Redesigning an antibody Fv against the flagellar protein FliT

The target is FliT from a Candidatus Manganitrophaceae bacterium, a member of a family of flagellar export chaperones. The binder is an antibody Fv, a heavy variable domain (H:) paired with a light one (L:). Every structure here is a model, and every verdict on binding is a prediction drawn from a score of that modelled interface, not a measurement.

Target sequence: MSELTIYKTICCLSEDLLLFAKTGAWDEMITTEEKRRALIEQVKMLSENGRLTEKESGQKVDLIQRILSADTETKTWVEQRMILLQNGFKTERRLLKTYGSHALS
Starting design: VH: EVQLVESGGGVVQPGGSLRLSCVASGFDFDMSNMNWVRQAPGKGLEWVAFVRAYTNIKYYAESVRGRFTISRDDSKNTVFLQMDSLRPEDTAIYYCAKQDRARPGYRFRFGFDHWGQGTLVTVSS VL: QSALTQPASVSGSPGQSITISCTGTSSNIGRYNLVSWYRQHPGEAPKAIIFDVSYRPSGISNRFSGSKFGNTASLTISGLQAEDEADYYCAALGPKRQWLFGGGTKVTVL

Binder residues carry the prefix H: or L: and are numbered sequentially along each chain; residues without a prefix belong to FliT. The starting design sits mainly on helical parts of FliT and leans on its heavy chain. H:Asp30 forms a salt bridge with Lys8, H:Arg52 pairs with Asp16, and H:Arg101 pairs with Glu15 and Asp16 while its side chain also hydrogen-bonds to the backbone of Cys12. H:Met31 and H:Tyr54 lie against Lys8 and Cys12. Further along the third heavy loop, H:Phe108 and H:Phe110 cover Leu19, and H:Arg103 sits near the like-charged Arg66. On the light chain, L:Tyr32 touches Thr23 and hydrogen-bonds to its backbone. Each round below makes its swaps on the best design so far.

Round 1. The swaps are H:Asp30→Asn and H:Arg101→Gln, and together they are expected to hurt binding badly, so the starting design stays. Before the change, H:Asp30 pairs with Lys8, and H:Arg101 pairs with Glu15 and Asp16 and reaches the Cys12 backbone. The model gives no reliable placement for the new side chains. A likely reason is lost charge: asparagine and glutamine are neutral and cannot form salt bridges. The two effects cannot be separated.

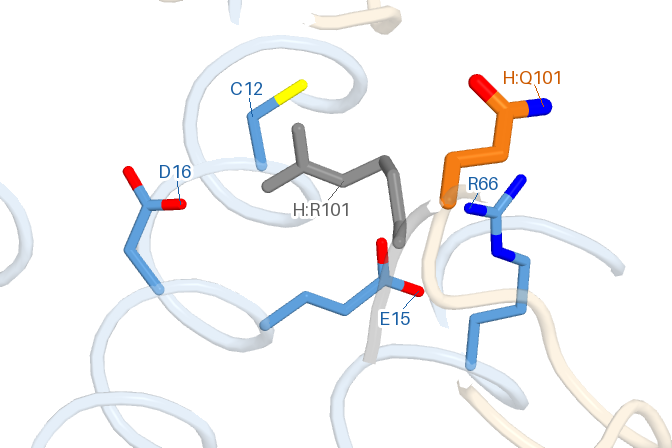
Close-up of H:Arg101→Gln laid onto the earlier design's pose, with target residues Cys12, Glu15, Asp16 and Arg66; the old side chain is gray, the new one orange and the target's residues blue. Only one of the repeated predictions is pictured each time, with dashes for its possible hydrogen bonds; a bond that most other predictions lack is treated as absent in the text.

Round 2. H:Phe108→Gly and H:Phe110→Leu go in together, and predicted binding is reduced; neither is kept. Both phenylalanines rest on Leu19, and H:Phe108 also touches Lys22. Where the replacements settle is not resolved. Glycine has no side chain and leucine is smaller than phenylalanine, so the loss of nonpolar surface probably contributes, though the round does not say at which position.

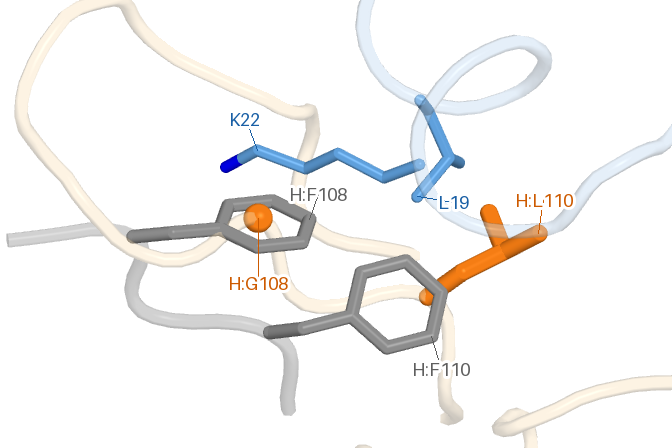
Close-up of H:Phe108→Gly and H:Phe110→Leu, with target residues Leu19 and Lys22.

Round 3. With H:Phe108→Val and L:Tyr32→Ser, the modelled interface improves, and both swaps are carried forward. H:Val108 now touches Leu18 instead of Leu19 and Lys22, while L:Ser32 keeps contact with Thr23 but gives up the hydrogen bond to its backbone. Nearby, H:Ala102 gains contact with Glu15 and a backbone hydrogen bond to it, and H:Arg107 reaches Glu73; H:Arg101 loses its salt bridge with Asp16. The smaller, still nonpolar valine may suit this spot, but the gain belongs to the pair.

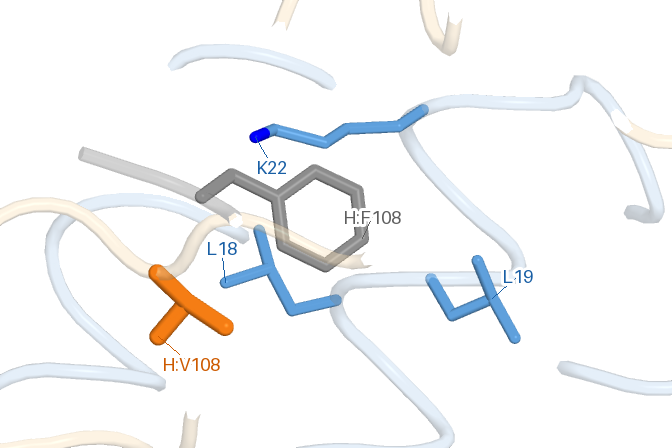
Close-up of H:Phe108→Val, with target residues Leu18, Leu19 and Lys22.

Round 4. The next pair, H:Val108→Ile and L:Leu34→Asn, comes out far behind in the prediction and is dropped. In the best design so far, H:Val108 touches Leu18, and L:Leu34 lies loosely near Leu19, Lys22 and Thr23. Neither new side chain is placed reliably, so the contacts do not explain the size of the loss. Asparagine's polarity may be a poor match beside Leu19, but the isoleucine could equally be involved.

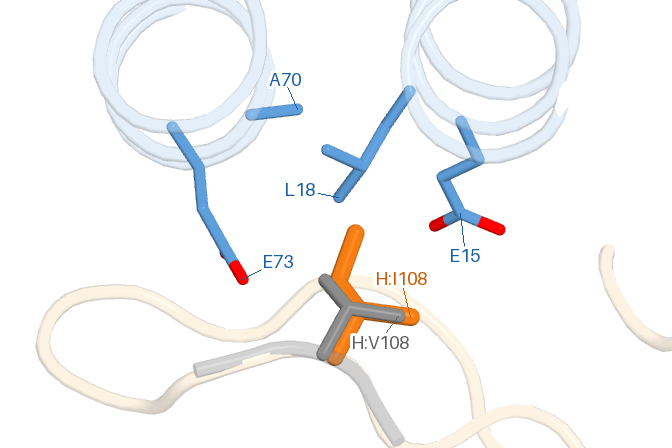
Close-up of H:Val108→Ile, with target residues Glu15, Leu18, Ala70 and Glu73.

Round 5. L:Asp52→Trp and L:Arg97→Gly leave predicted binding about unchanged, and the best design so far stands. L:Asp52 exchanges a salt bridge with Lys22 for tryptophan's contact with the same residue. L:Arg97 had touched Phe20 and paired with Glu28; glycine does neither. The binder also shifts on FliT: H:Arg101 regains Asp16 and the Cys12 backbone, and H:Ala102 moves from Glu15 to Leu19, while H:Pro104 leaves Gln65. The heavy-chain gains may offset the light-chain losses.

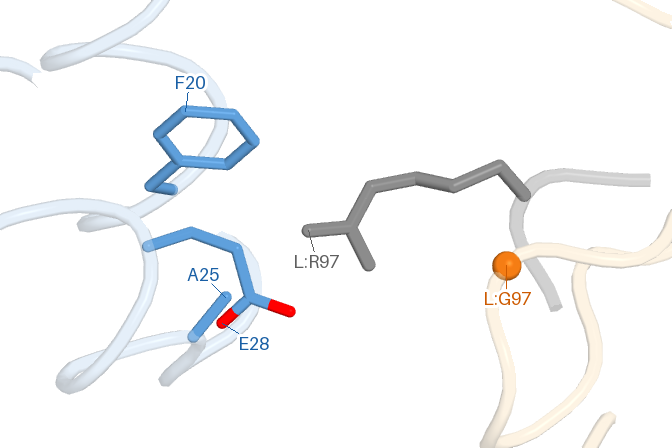
Close-up of L:Arg97→Gly, with target residues Phe20, Ala25 and Glu28.

Round 6. Here H:Asp28→Tyr is combined with H:Asp30→Arg, and the pair is expected to hurt binding severely; both aspartates stay. H:Asp28 forms a salt bridge with Arg66, and H:Asp30 forms one with Lys8. The new side chains have no dependable position in the model. Charge offers a plausible reason: tyrosine is neutral, and arginine would bring a positive charge towards a lysine.

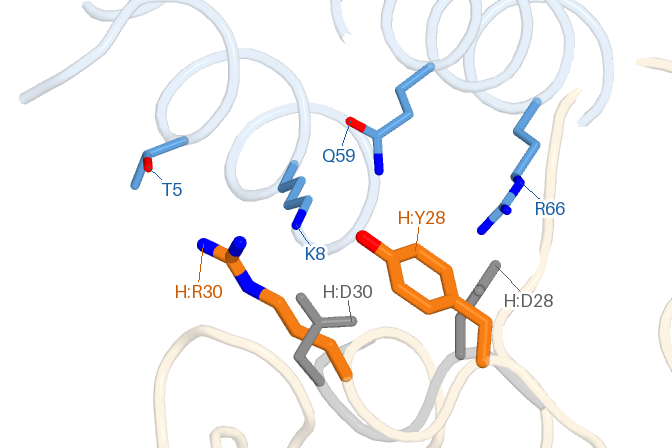
Close-up of H:Asp30→Arg and H:Asp28→Tyr laid onto the earlier design's pose, with target residues Thr5, Lys8, Gln59 and Arg66.

Round 7. H:Pro104→Ser and L:Ser32→Glu come out ahead in the prediction, and both join the best design so far. The swapped residues themselves gain little: H:Ser104 loses proline's contact with Gln65, and L:Glu32 rests only lightly near Lys22 and Thr23. The larger change is at H:Tyr106, which now hydrogen-bonds to Asp62 and lies against Asp62 and Gln65. Against that, H:Ala102 loses its contact and hydrogen bond with Glu15, and H:Arg107 loses some contact with Glu73. The new tyrosine contacts may account for the gain.

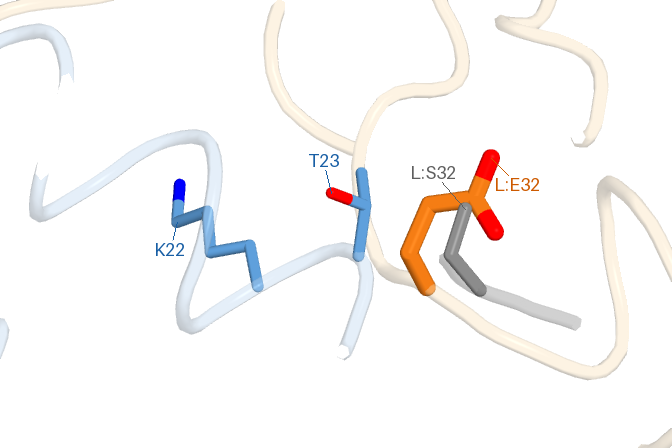
Close-up of L:Ser32→Glu, with target residues Lys22 and Thr23.

Round 8. L:Glu32→Ser and L:Leu93→Trp make no clear difference to predicted binding, and neither is adopted. L:Ser32 returns to touching Thr23. L:Trp93 also meets Thr23, whereas the leucine had met Leu19, and L:Leu34 now covers both Leu19 and Thr23. The same small patch of FliT stays covered by different residues, which may be why little changes. Glutamate at L:32 does not look essential here.

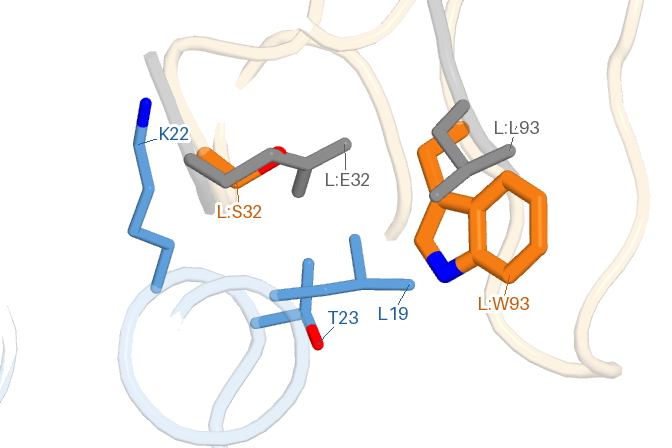
Close-up of L:Glu32→Ser and L:Leu93→Trp, with target residues Leu19, Lys22 and Thr23.

Round 9. Swapping H:Thr55→Asp and H:Arg107→Lys improves predicted binding, and both changes are kept. Their own contacts do not explain it: H:Asp55 has no lasting contact in place of threonine's slight one with Leu13, and H:Lys107 sits loosely by Ser69 and Glu73 where arginine had a salt bridge with Glu73. The gains lie elsewhere. H:Tyr54 now hydrogen-bonds to Asp16, the backbone of H:Tyr106 hydrogen-bonds to Ser69, and L:Leu34 touches Thr23, although H:Arg52 lies less closely against Asp16. These added contacts probably outweigh the loss.

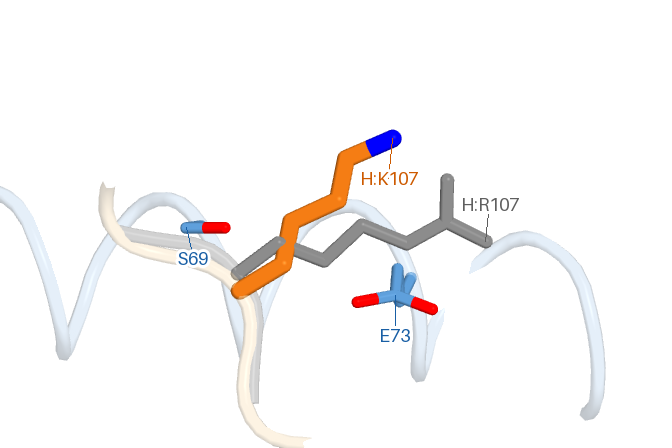
Close-up of H:Arg107→Lys, with target residues Ser69 and Glu73.

Round 10. H:Arg52→His and L:Asn33→Ser reduce predicted binding, so the best design so far is unchanged. H:Arg52 has a salt bridge with Asp16, which histidine replaces with a hydrogen bond. L:Ser33 still touches Trp77 and even adds a backbone-to-backbone hydrogen bond with Lys22. The weaker charge pairing at H:52 is the likelier cause, since histidine is mostly neutral near physiological pH, but the swaps are not tested apart.

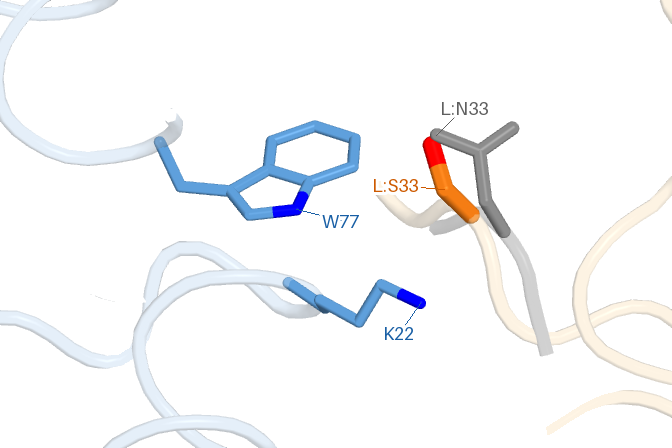
Close-up of L:Asn33→Ser, with target residues Lys22 and Trp77.

Round 11. Two tyrosines change at once, H:Tyr54→Phe and H:Tyr106→Phe, and the modelled interface deteriorates sharply; both tyrosines remain. H:Tyr54 had touched Thr9, Cys12 and Leu13 and hydrogen-bonded to Asp16; phenylalanine keeps only Thr9. H:Tyr106 had hydrogen-bonded to Asp62 and covered Asp62, Gln65 and Arg66; its replacement keeps just the backbone hydrogen bond to Ser69. H:Arg109 also comes near the like-charged Lys22. Phenylalanine lacks tyrosine's hydroxyl, which fits the loss of both side-chain hydrogen bonds.

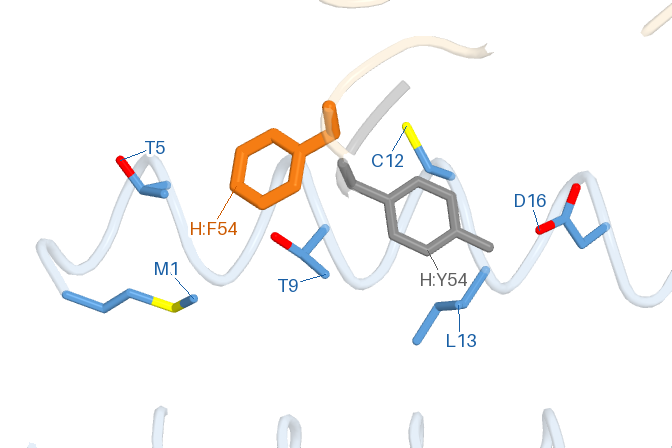
Close-up of H:Tyr54→Phe, with target residues Met1, Thr5, Thr9, Cys12, Leu13 and Asp16.

Round 12. H:Arg101→Lys with L:Leu93→Glu is predicted to bind about as well as before, and the swaps are not carried forward. H:Lys101 keeps the salt bridge with Asp16, loses the one with Glu15, and adds a backbone hydrogen bond to Arg66. L:Glu93 stays as loosely placed near Leu19 and Thr23 as the leucine was, and L:Asn33 gains a backbone-to-backbone hydrogen bond with Lys22. Lysine preserves the positive charge, which may be why position H:101 tolerates it.

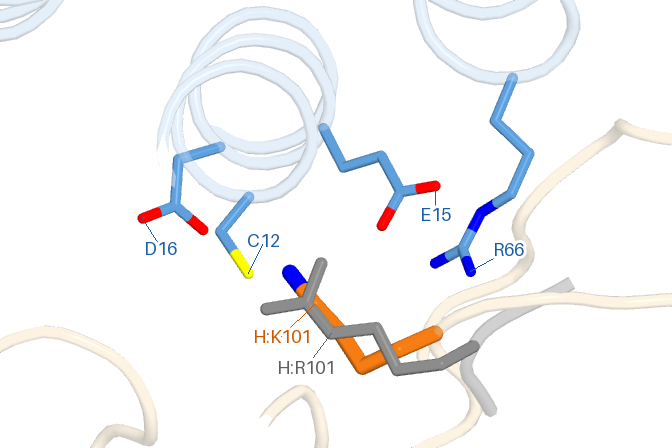
Close-up of H:Arg101→Lys, with target residues Cys12, Glu15, Asp16 and Arg66.

Round 13. H:Tyr54→Phe returns, this time with H:Val108→Asn, and falls far behind in the prediction; neither swap is kept. H:Phe54 touches Thr9 and Leu13 but loses Cys12 and the hydrogen bond to Asp16. H:Val108 had lain against Glu15, while asparagine only approaches Lys22. H:Tyr106 also loses its hydrogen bond to Asp62 and its contacts with Gln65 and Arg66. H:Asp55 gains a salt bridge with Lys35, but H:Arg103 moves against the like-charged Arg66. The missing hydroxyl at H:54 probably contributes, alongside an unknown share from H:108.

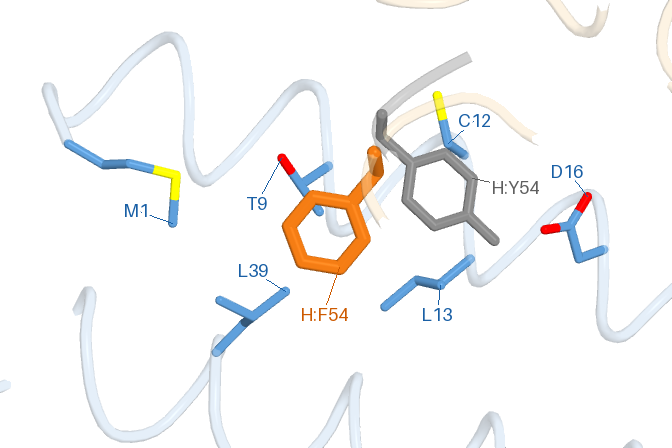
Close-up of H:Tyr54→Phe, with target residues Met1, Thr9, Cys12, Leu13, Asp16 and Leu39.

Round 14. H:Tyr106→Gln and H:Phe110→Leu are expected to hurt binding, and the best design so far holds. The binder shifts on the target. H:Gln106 keeps none of tyrosine's contacts and makes only a backbone hydrogen bond to Lys22, while H:Leu110 touches Leu19 but no longer Leu18 or Lys22. New salt bridges, H:Asp55 with Lys35 and H:Arg103 with Glu15, do not make up the difference, nor does H:Ala102 meeting Leu19. Contacts from H:Val108, L:Arg31 and L:Asn33 are lost. Replacing two aromatic rings with smaller or more polar groups may underlie the decline.

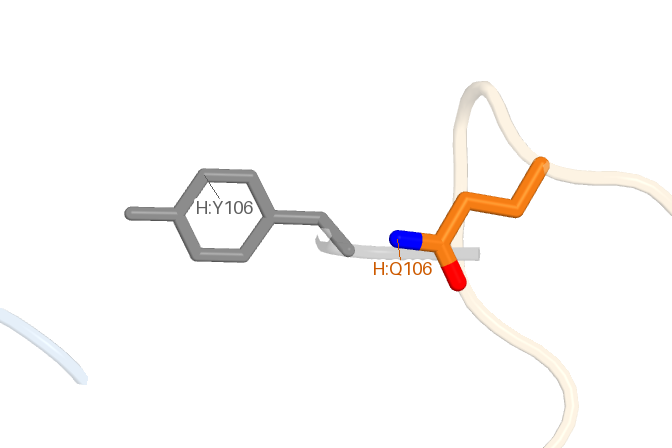
Close-up of H:Tyr106→Gln, with the old binder laid onto the new pose; no target residue is close enough to be drawn.

Round 15. For H:Lys107→His and L:Glu32→Ala, predicted binding is essentially unchanged, and the swaps are set aside. H:His107 remains loosely beside Ser69 and Glu73, as lysine was, and L:Ala32 still touches Thr23. L:Asn33 loses Trp77 and L:Leu34 loses Thr23, apparently at little cost. Neither swapped side chain had a strong contact to lose, which may explain the small effect.

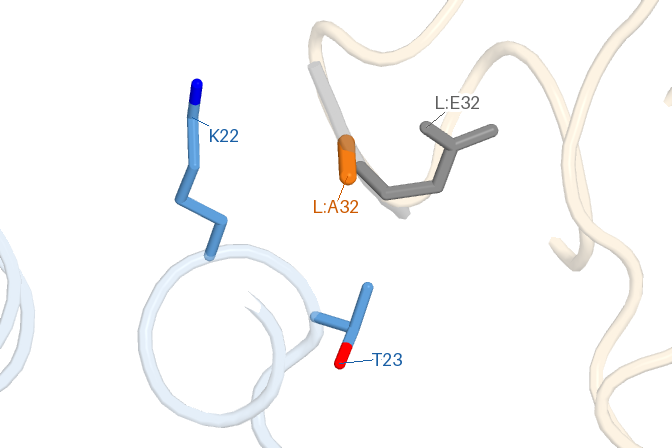
Close-up of L:Glu32→Ala, with target residues Lys22 and Thr23.

Round 16. H:Lys107→His is tried again, now beside H:Val108→Tyr, and predicted binding is reduced; lysine and valine stay. H:His107 has no stable contact this time, and H:Tyr108 moves from Glu15 to Leu18. H:Tyr106 loses its hydrogen bonds to Asp62 and Ser69, and H:Arg103 again lies against Arg66. Tyrosine's bulk at H:108 may disturb the loop. Histidine at H:107 had little effect in the previous round, though that was with a different partner.

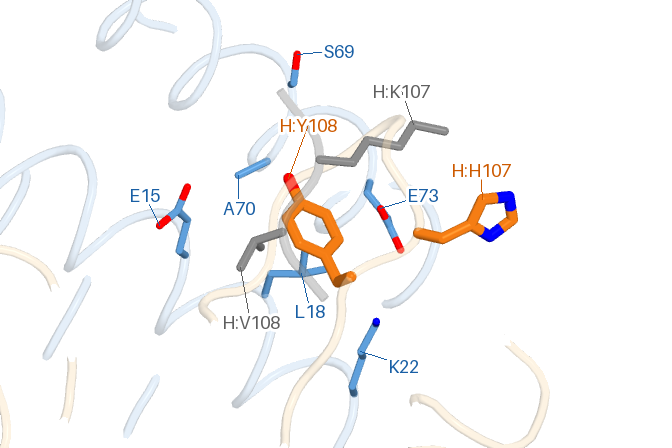
Close-up of H:Val108→Tyr and H:Lys107→His, with target residues Glu15, Leu18, Lys22, Ser69, Ala70 and Glu73.

Round 17. H:Tyr54→Val and H:Tyr106→Gly put the design far behind in the prediction, and neither is accepted. H:Val54 still touches Thr9 and Cys12 but loses Leu13 and the hydrogen bond to Asp16. H:Gly106 is left with a faint contact at Ser69. L:Asn33 and L:Leu34 also lose their contacts with Trp77 and Thr23. Neither valine nor glycine has a ring or a hydroxyl, which probably accounts for much of the loss.

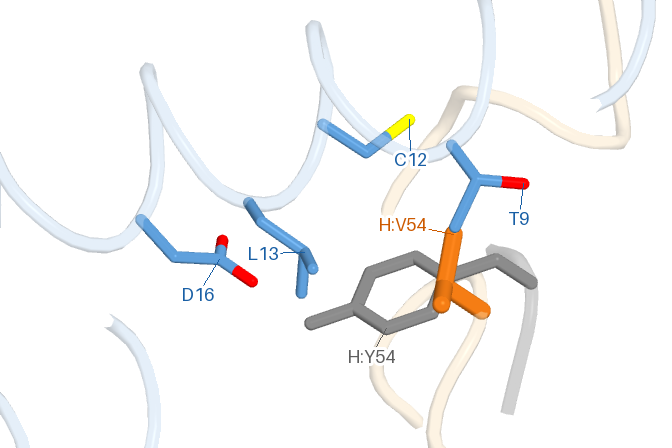
Close-up of H:Tyr54→Val, with target residues Thr9, Cys12, Leu13 and Asp16.

The overall best is the design reached in round 9, predicted to bind far better than the start. It carries H:Thr55→Asp, H:Pro104→Ser, H:Arg107→Lys, H:Phe108→Val and L:Tyr32→Glu.

Final design: VH: EVQLVESGGGVVQPGGSLRLSCVASGFDFDMSNMNWVRQAPGKGLEWVAFVRAYDNIKYYAESVRGRFTISRDDSKNTVFLQMDSLRPEDTAIYYCAKQDRARSGYKVRFGFDHWGQGTLVTVSS VL: QSALTQPASVSGSPGQSITISCTGTSSNIGRENLVSWYRQHPGEAPKAIIFDVSYRPSGISNRFSGSKFGNTASLTISGLQAEDEADYYCAALGPKRQWLFGGGTKVTVL

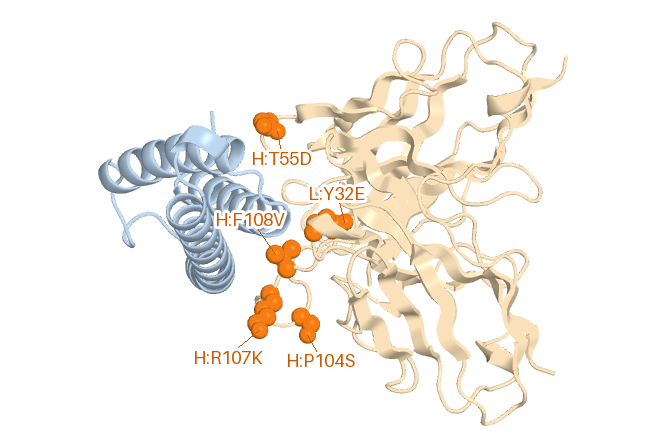
The whole final complex, with the target pale blue, the binder pale orange and the side chains that differ from the start shown as orange spheres.

What this target wants from a binder

The predictions favor a heavy chain that matches FliT's charges. Aspartate at H:30 faces Lys8, and both replacements tried there, neutral and positive, come with large losses. Arginine at H:52 suits Asp16 better than histidine appears to. H:101 wants a positive charge for Glu15 and Asp16: lysine is tolerated, while glutamine appears in a much weaker pair. All these swaps had partners, so each lesson is likely, not proven.

Tyrosine is favored at H:54, touching Thr9, Cys12 and Leu13 and bonding to Asp16, and at H:106, where it serves Asp62, Gln65 and Arg66. Every replacement tried at either position sits in a losing pair, including phenylalanine, which differs only by the hydroxyl. Phenylalanine at H:110 looks better than leucine against Leu18, Leu19 and Lys22. At H:108, valine is the best choice seen; glycine, isoleucine, asparagine and tyrosine all occur in weaker designs, though never alone.

The light chain seems more forgiving. L:32 accepts serine, alanine or glutamate, and changes at L:52, L:93 and L:97 cost little in the pairs tried. L:34 is less certain, since asparagine there appears only in a much weaker pair. What to avoid, on these predictions, is removing the charges that face Lys8 and Asp16, stripping the hydroxyls from the two key tyrosines, or placing polar or bulky side chains at H:108.